# Designing a minibinder against a Streptomyces tateyamensis SigE sigma factor

## The starting design

The target was a SigE family RNA polymerase sigma factor from Streptomyces tateyamensis, possibly just one domain of it. All structures and binding effects described here were computed, and none was measured.

Target sequence: MYKREAVVGDRDEFTEYVSGNAHRLKRVCYLLTGNDADAQDLLQTALAKLYLRWPRVTALGSPDAYVRRVLVTTHRSNLRRHWRREVPTAVAVETGDGGSGTYRADDRLVLQAALMQLSSRQRAVVVLRYYTDLSEQDTAVALNCSTGTVKTLASRGLARLRMLLTTTAGEFGEKSGFQEESHGI

Starting design: MSEEAREYYDIFREIVFSKELKENKDKLFRVVLEAYFDVNENFTDPEDIKILSKIQLLALLLAVAIKEGDEEEEKKLKEKLKEIFEEEE

The two are predicted to dock like this:
């Protein structure tokens, strides 16, 4: 009488976790990768890894932290395998088509274009630390670097993001300076 | 402004100027990014998008200034946001 479906419970718990969290996890993946296709691939790969390990994850009692670490480690493995020669063409990603140098006709904030101008490590640190609220130590573990490196990447990532977003902010009326192809602007 | 857009407008106004921000400054970055996604995923009216996107950009800059500990920039950005909220009323 006491175990109705206990055997299926682990798989039901994983499915329940995914259905309750997939939308937020895809958002993390989108922030890391810069487009829907890559975000979906990252999410699917990470979920497949999590499915195989779910009984261990629930035994440890901390699924959220573990899931975020798997997302990031999977993302880093993808980056090591893919070394993109054509780095994401910021122009092609979906800048607001910049028509007039103000916000687009739909005026969506072009946050993703700014994030993609960070280095991949800076972007990962900013997303993990400040979107997912992961600690510096857990972020260092996820990126396989020191906490000092996490602090440096975070500081540089925030400074770069502020510069990019301030240029976009509209109160400066700025339409252009050439913003592509330059890393150091 | 649609009902959903008014809800987000009011949420941003409360986050930026309420006592909850003073107690929860560290969470502003995440809250702004969640709203950014909600606008991108759920809104189609150009006027709603225009207003919310401008507020979100300034709120994100505010969140960055808070994370950097730049109190002078924080003050300036709050003043800009206040002006916008007064104009959209």
């Amino acid at each position: 009488m006491y175990k109705r479906e206990a055997v299926v419970g682990d798989r039901d718990e994983f499915t329940e976790y995914v259905s309750g969290n997939a939308h937020r996890l895809k958002r993390v993946c989108y922030l890391l990768t810069g487009n829907d296709a890559d975000a979906q691939d990252l999410l699917q790969t990470a979920l497949a890894k999590l499915y195989l390990r779910w009984p261990r994850v629930t035994a440890l009692g901390s699924p959220d932290a573990y899931v975020r670490r798997v997302l990031v480690t999977t993302h880093r493995s993808n980056l090591r395998r893919h070394w993109r020669r054509e780095v994401p063409t910021a122009v092609a990603v979906e800048t607001g088509d910049g028509g007039s140098g103000t916000y687009r006709a739909d005026d969506r904030l072009v946050l993703q274009a700014a994030l993609m101008q960070l280095s991949s490590r800076q972007r990962a640190v900013v997303v993990l630390r400040y979107y997912t609220d992961l600690s510096e130590q857990d972020t260092a573990v996820a990126l396989n670097c020191s906490t000092g490196t996490v602090k440096t990447l975070a500081s540089r990532g925030l400074a770069r993001l502020r510069m990019l977003l301030t240029t976009t902010a509209g109160e400066f009326g700025e339409k252009s300076g050439f913003q592509e192809e330059s890393h150091g602007i | 402004m649609s009902e959903e857009a008014r809800e987000y407008y009011d949420i941003f106004r409360e986050i930026v100027f309420s006592k909850e921000l003073k107690e929860n400054k560290d969470k502003l970055f995440r809250v702004v990014l969640e709203a950014y996604f909600d606008v991108n995923e759920n809104f189609t009216d150009p006027e709603d998008i225009k207003i919310l996107s401008k507020i979100q950009l300034l709120a994100l800059l505010l969140a960055v200034a808070i994370k950097e500990g730049d109190e002078e920039e924080e003050k300036k950005l709050k003043e800009k946001l206040k002006e916008i909220f007064e104009e959209e009323e």

The 89-residue binder met the target mainly through its second and third helices. In helix 2, Phe29 and Leu33 lay against the target's Tyr130 and Tyr131 respectively, while Phe37 sat among the target's Arg27, Tyr30 and Leu31. Binder Glu34, Asp38 and Glu41 formed salt bridges with target Arg27. Helix 3 ran from the target's Arg108 to its Leu158–Thr166 stretch, presenting Leu57, Leu60, Leu61 and Val64. Binder Glu68 and Asp70 paired with target Arg162.

Each variant carried mutations in the binder and was compared with the template, the best design up to that point.

## Helix 2 and the target's tyrosines

Arg30→Lys with Leu61→Asn was predicted to bind more weakly than the template. Lysine kept the salt bridge to target Asp133 but lost arginine's packing against Tyr131. Asparagine hydrogen-bonded to target Thr166, giving up leucine's nonpolar contacts there and with Arg162 and Leu165. The polar contacts may not have made up for the lost packing.

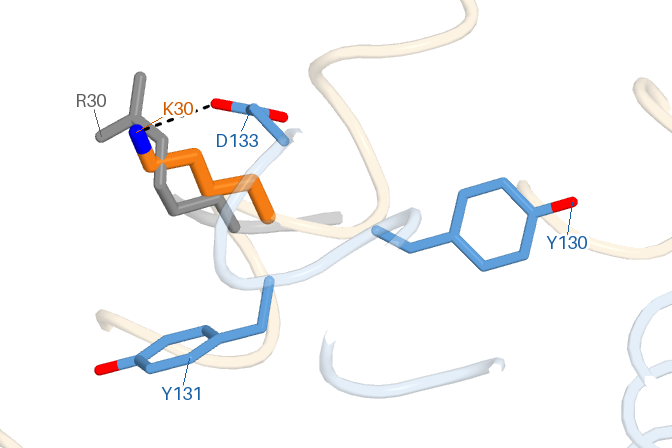
Arg30→Lys near target Tyr130, Tyr131 and Asp133, with the old side chain in gray, the new one in orange and target residues in blue. Each close-up shows one of several predicted models, with close polar atoms joined by dashes; the text follows the consensus of the predictions, so the two can differ.

Phe29→Ala with Phe37→Leu came out behind in the prediction. Alanine still touched target Tyr130 but no longer reached Val126 or Leu161. Leucine kept target Arg27 and exchanged Tyr30 and Leu31 for Tyr131, and the binder shifted. Shrinking both side chains probably left these surfaces less well covered.

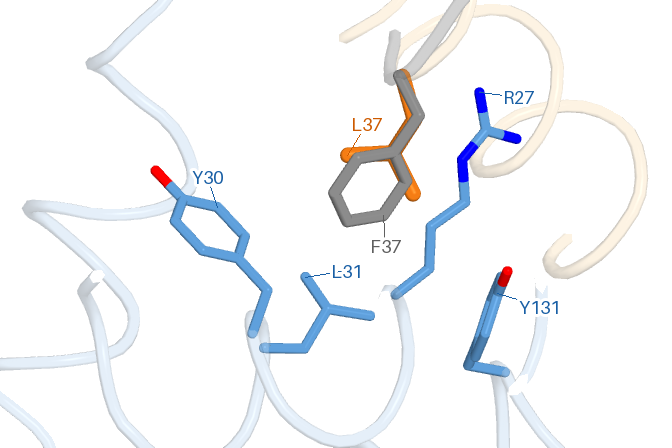
Phe37→Leu beside target Arg27, Tyr30, Leu31 and Tyr131.

Leu33→Trp with Phe37→Leu was predicted to bind much more weakly. Tryptophan lost target Leu111 but spread across Leu31, Tyr130 and Tyr131 and hydrogen-bonded to the Tyr130 backbone. Leu37 again missed target Tyr30 and Leu31. The binder moved, and its Arg30 lost the salt bridge to target Asp133, suggesting that the large ring fitted only at its neighbours' expense.

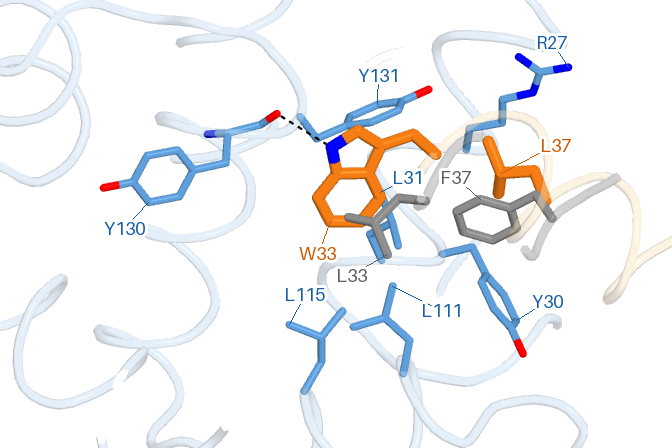
Leu33→Trp and Phe37→Leu among target Arg27, Tyr30, Leu31, Leu111, Tyr130 and Tyr131.

For Phe37→Tyr with Leu60→Val, the prediction fell far behind. No reliable binding arrangement emerged, so there were no new contacts to inspect. Tyrosine added a hydroxyl to the ring beside target Tyr30 and Leu31, while valine shortened a side chain that had reached target Leu111 and Leu165. Either could have been responsible.

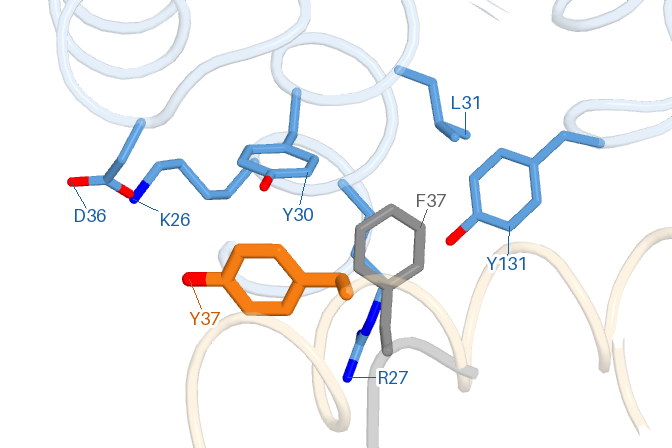
Phe37→Tyr with target Arg27, Tyr30, Leu31 and Tyr131.

Leu33→Tyr with Phe37→Met also came out far behind in the prediction, and the binder's placement was uncertain. The original residues had covered nonpolar target surface, including Leu111 and Leu31. As with tryptophan, a ring at binder position 33 may have been too bulky, though this pair could not separate that effect from methionine's.

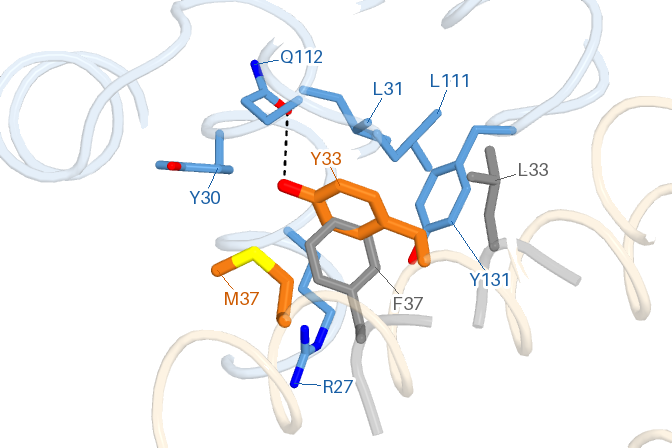
Leu33→Tyr and Phe37→Met near target Arg27, Tyr30, Leu31, Leu111 and Tyr131.

## The contact faces of helices 2 and 3

Ile49→Glu with Leu61→Ile gave far weaker predicted binding. Position 49 moved from target Arg108 to Arg104, where glutamate packed without forming a salt bridge. Ile61 kept target Arg162 and Leu165 but lost Thr166, and binder Leu33 came away from target Leu111. These modest changes did not clearly explain so large a drop.

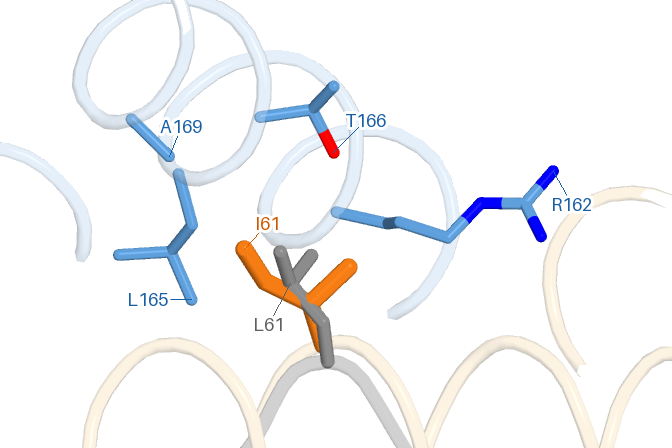
Leu61→Ile beside target Arg162, Leu165, Thr166 and Ala169.

The variant carrying Phe37→Tyr and Leu60→Ile was predicted to bind much more weakly. Tyrosine retained target Arg27 and Tyr30 but lost Leu31, and isoleucine retained target Leu165 but lost Leu111. The binder shifted, and its Glu41 no longer formed a salt bridge with target Arg27. Both Tyr37 variants had also put a β-branched residue at position 60, so the hydroxyl and the branching remained equally plausible causes.

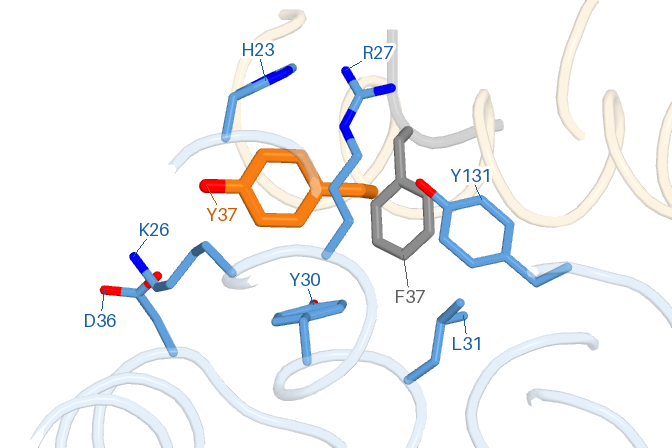
Phe37→Tyr among target His23, Arg27, Tyr30, Leu31 and Tyr131.

Phe29→Met with Asn40→Pro landed far behind the template in the prediction. No dependable complex was obtained. Phe29 had contacted target Val126, Tyr130 and Leu161, whereas Asn40 had only grazed target Arg108. Proline lacks the backbone NH needed for helical hydrogen bonding and may have distorted helix 2, so methionine could not be judged.

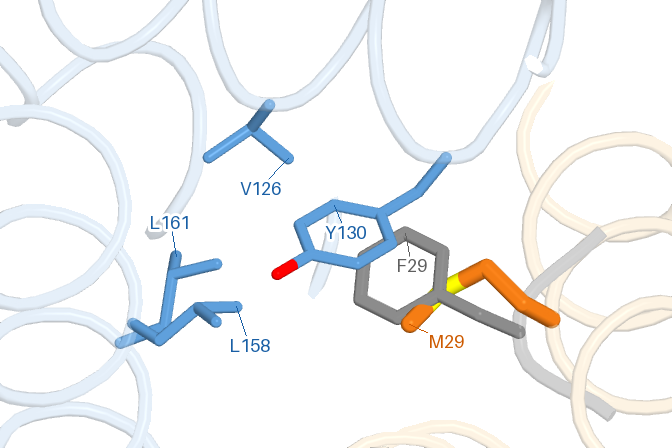
Phe29→Met near target Val126, Tyr130, Leu158 and Leu161.

Predicted binding was much weaker with Tyr36→Ser and Glu41→Gly. The binder could not be placed with confidence. The mutations removed a ring that had rested on target Leu109 and Leu111, and a carboxylate that had engaged target His23 and Arg27. Losing both, together with glycine's tendency to loosen helices, was a likely explanation.

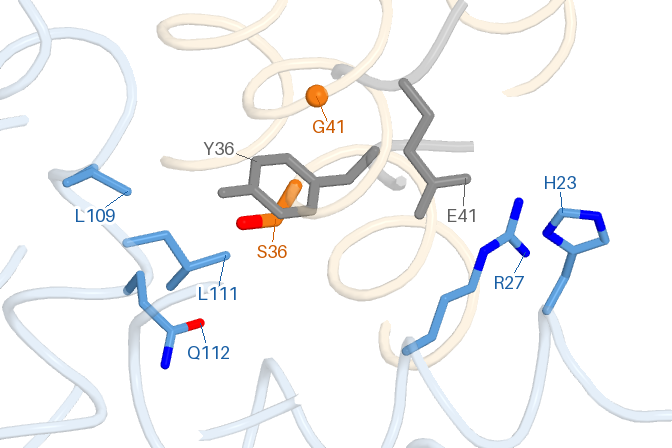
Tyr36→Ser and Glu41→Gly with target His23, Arg27, Leu109 and Leu111.

Val39→Ala with Pro46→Glu left predicted binding essentially unchanged, and neither mutation was kept. Valine had only brushed target Arg108, and alanine made a backbone hydrogen bond to it. Neither residue at position 46 had a lasting target contact. Both sites appeared peripheral.

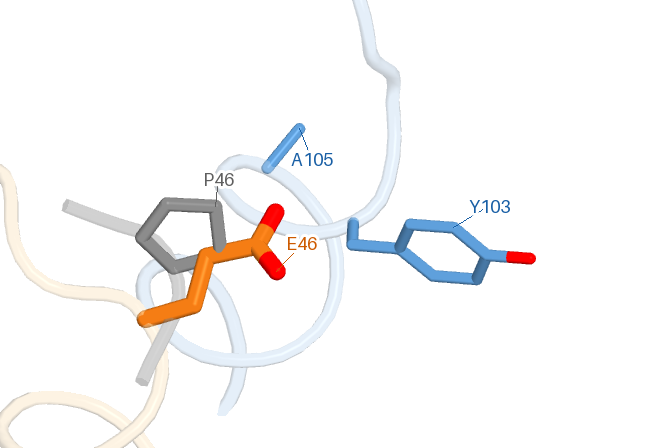
Pro46→Glu with target Tyr103 and Ala105.

## Around the target's Arg27 and Leu165

Asp38→Glu with Leu61→Arg was predicted to bind more tightly and became the template. Glutamate preserved the salt bridge to target Arg27 with a longer side chain that generally suits helices better. Arginine kept the packing on target Leu165, presumably through its aliphatic stem, but lost Arg162 and Thr166. Binder Leu57 gained target Val110 while losing Ala169, and binder Val64 gained target Leu161. Helix 3 may have settled more favorably, but neither mutation was tested alone.

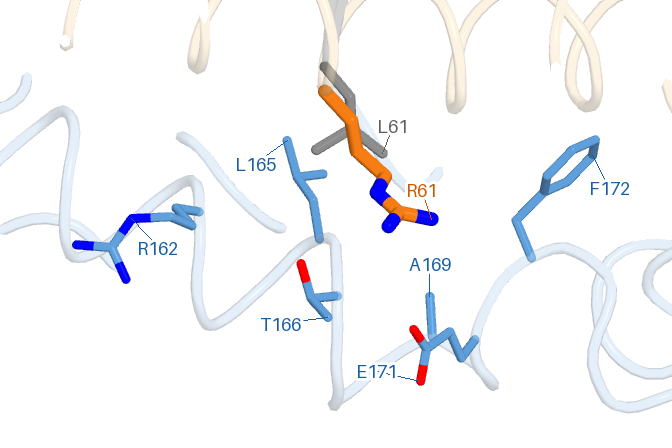
Leu61→Arg beside target Arg162, Leu165, Thr166 and Ala169.

Against this new template, Arg30→Val with Phe37→Arg came out far behind in the prediction. There was no trustworthy arrangement to examine. Valine could not form the salt bridge to target Asp133, and Arg37 would have put a positive charge on a largely nonpolar patch next to target Arg27. Both were plausible penalties.

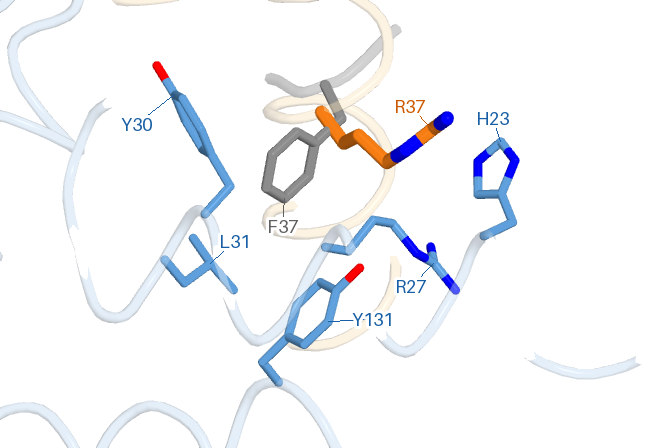
Phe37→Arg near target His23, Arg27, Tyr30, Leu31 and Tyr131.

Phe29→Ile with Phe37→Met came out ahead in the prediction, and both mutations joined Glu38 and Arg61 in the template. Isoleucine kept target Tyr130 and exchanged Val126 and Leu161 for Leu158. Methionine held target Arg27, Tyr30 and Leu31 and also reached Tyr131.

The binder shifted, bringing its Asp26, Arg30 and Leu33 against target Tyr130. In return, binder Glu34 lost its polar bonds to target Arg27 and Tyr131, and binder Leu60 left target Leu111. Replacing the rings with aliphatic side chains may have let helix 2 nestle against the tyrosines. Met37 had fared poorly alongside Tyr33, so any benefit from it seemed to depend on its surroundings.

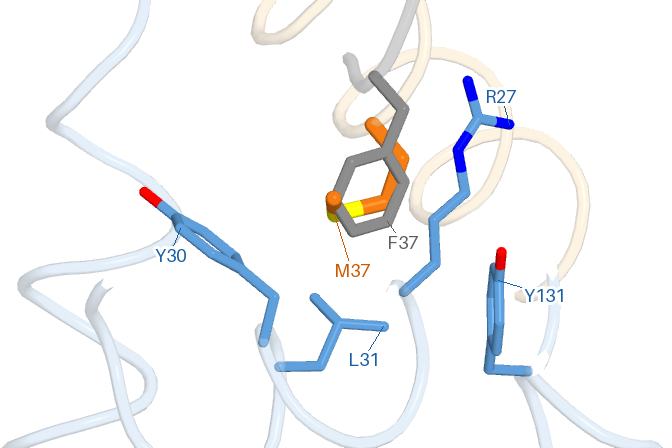
Phe37→Met among target Arg27, Tyr30, Leu31 and Tyr131.

## Around the target's Tyr130, Tyr131 and Arg108

Leu33→Tyr with Asp70→Pro was predicted to bind far more weakly. The modelled placement was unreliable. Leu33 had lain against target Tyr130 and Tyr131, and another poor result with a ring there supported the idea of limited room. However, proline also removed the salt bridge to target Arg162 and constrained a binder loop.

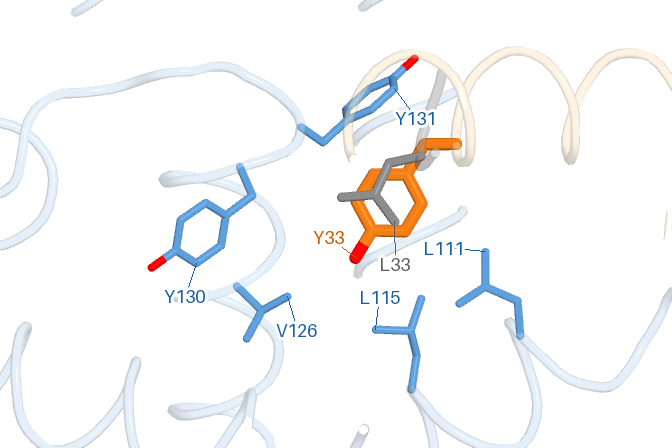
Leu33→Tyr near target Leu111, Val126, Tyr130 and Tyr131.

Glu34→Val with Val39→Gln came out about level in the prediction and was not carried forward. Valine packed against target Tyr131 as glutamate had, and position 39 still only skimmed target Arg108. With its polar bonds already gone in this template, Glu34 apparently no longer needed its charge.

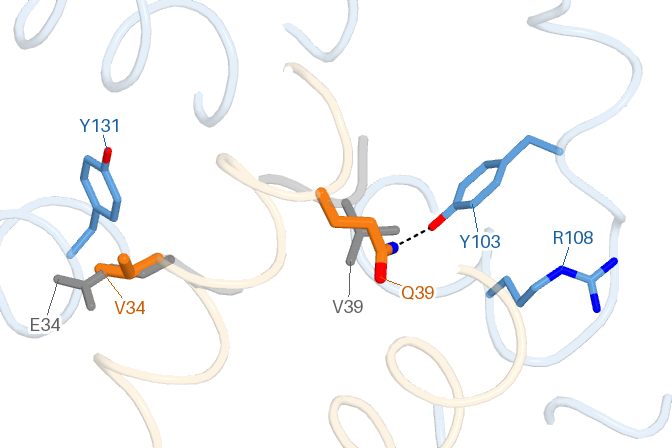
Glu34→Val and Val39→Gln with target Tyr103, Arg108 and Tyr131.

With Asp26→Ile and Lys67→Ile, the variant was predicted to bind much more weakly. Ile26 still contacted target Tyr130, but Ile67 scarcely reached target Leu158, where lysine had packed. Binder Arg30 and Leu33 lost target Tyr130, and binder Met37 lost target Tyr131. The fit around the tyrosines seemed to have loosened despite the added hydrophobicity.

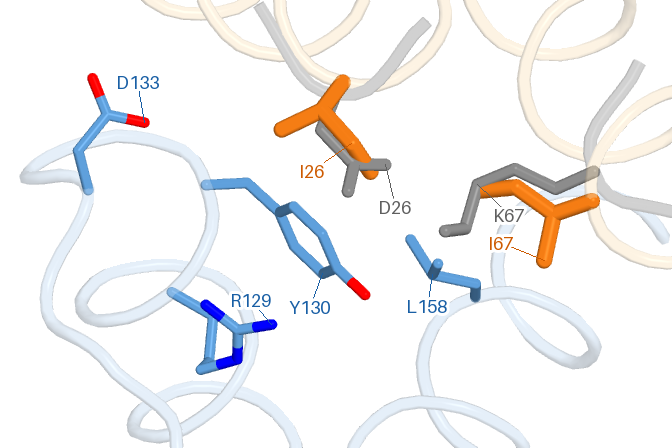
Asp26→Ile and Lys67→Ile near target Arg129, Tyr130, Asp133 and Leu158.

Asp26→Ile with Ser53→Leu finished far behind in the prediction. Ile26 again touched target Tyr130, position 53 moved from target Asp107 to Arg108, and binder Glu73 lost contact with target Arg162. The contacts did little to explain the size of the loss. Ile26 appeared in both of these variants, making it a suspect, although it was never isolated.

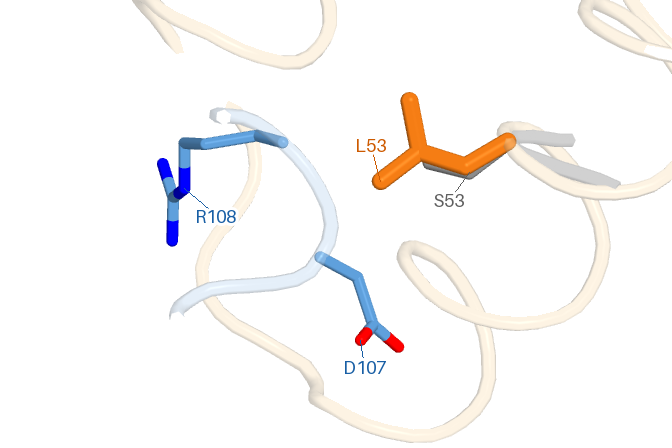
Ser53→Leu beside target Asp107 and Arg108.

## The final design

The best design carried Phe29→Ile, Phe37→Met, Asp38→Glu and Leu61→Arg. It came out far ahead of the starting design in the prediction, with a confidently modelled interface.

Final design: MSEEAREYYDIFREIVFSKELKENKDKLIRVVLEAYMEVNENFTDPEDIKILSKIQLLALRLAVAIKEGDEEEEKKLKEKLKEIFEEEE

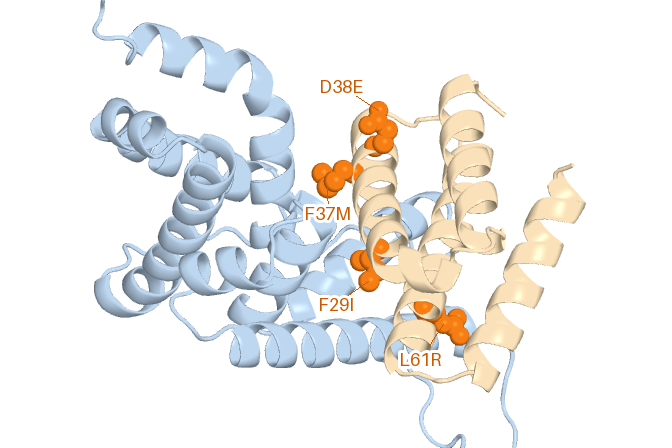
The final complex, with the target in pale blue, the binder in pale orange and the side chains that differ from the start as orange spheres.

## What the target wants

Because mutations always came in pairs, preferences at single positions were inferences. The predictions favored medium-sized aliphatic side chains along binder helix 2: Ile29 against target Tyr130 and Leu158, Leu33 against target Tyr130 and Tyr131, and Met37 spanning target Arg27, Tyr30, Leu31 and Tyr131. Binder Tyr36 added cover over target Leu31, Leu111 and Gln112.

On helix 3, the favored design placed nonpolar Leu57, Leu60 and Val64 across target Val110, Leu158, Arg162 and Leu165. The long side chains of binder Arg61 and Lys67 reached target Leu165 and Leu158 respectively, and in the final model Arg61 also hydrogen-bonded to target Thr166.

Complementary charges bordered this packing. Binder Glu38 and Glu41 paired with target Arg27, binder Arg30 with target Asp133, and binder Glu68 and Asp70 with target Arg162. Binder positions 39 and 46 tolerated the substitutions tried, as did position 34 in the final arrangement.

The predictions disfavored variants with aromatic rings at binder position 33, leucine, tyrosine or arginine at 37, β-branched residues at 60, or isoleucine at 26. The same held for those with proline at 40 or 70, or with the Tyr36 and Glu41 side chains cut back together. Overall, they favored a close aliphatic fit around the target's tyrosines, with the bordering salt bridges preserved.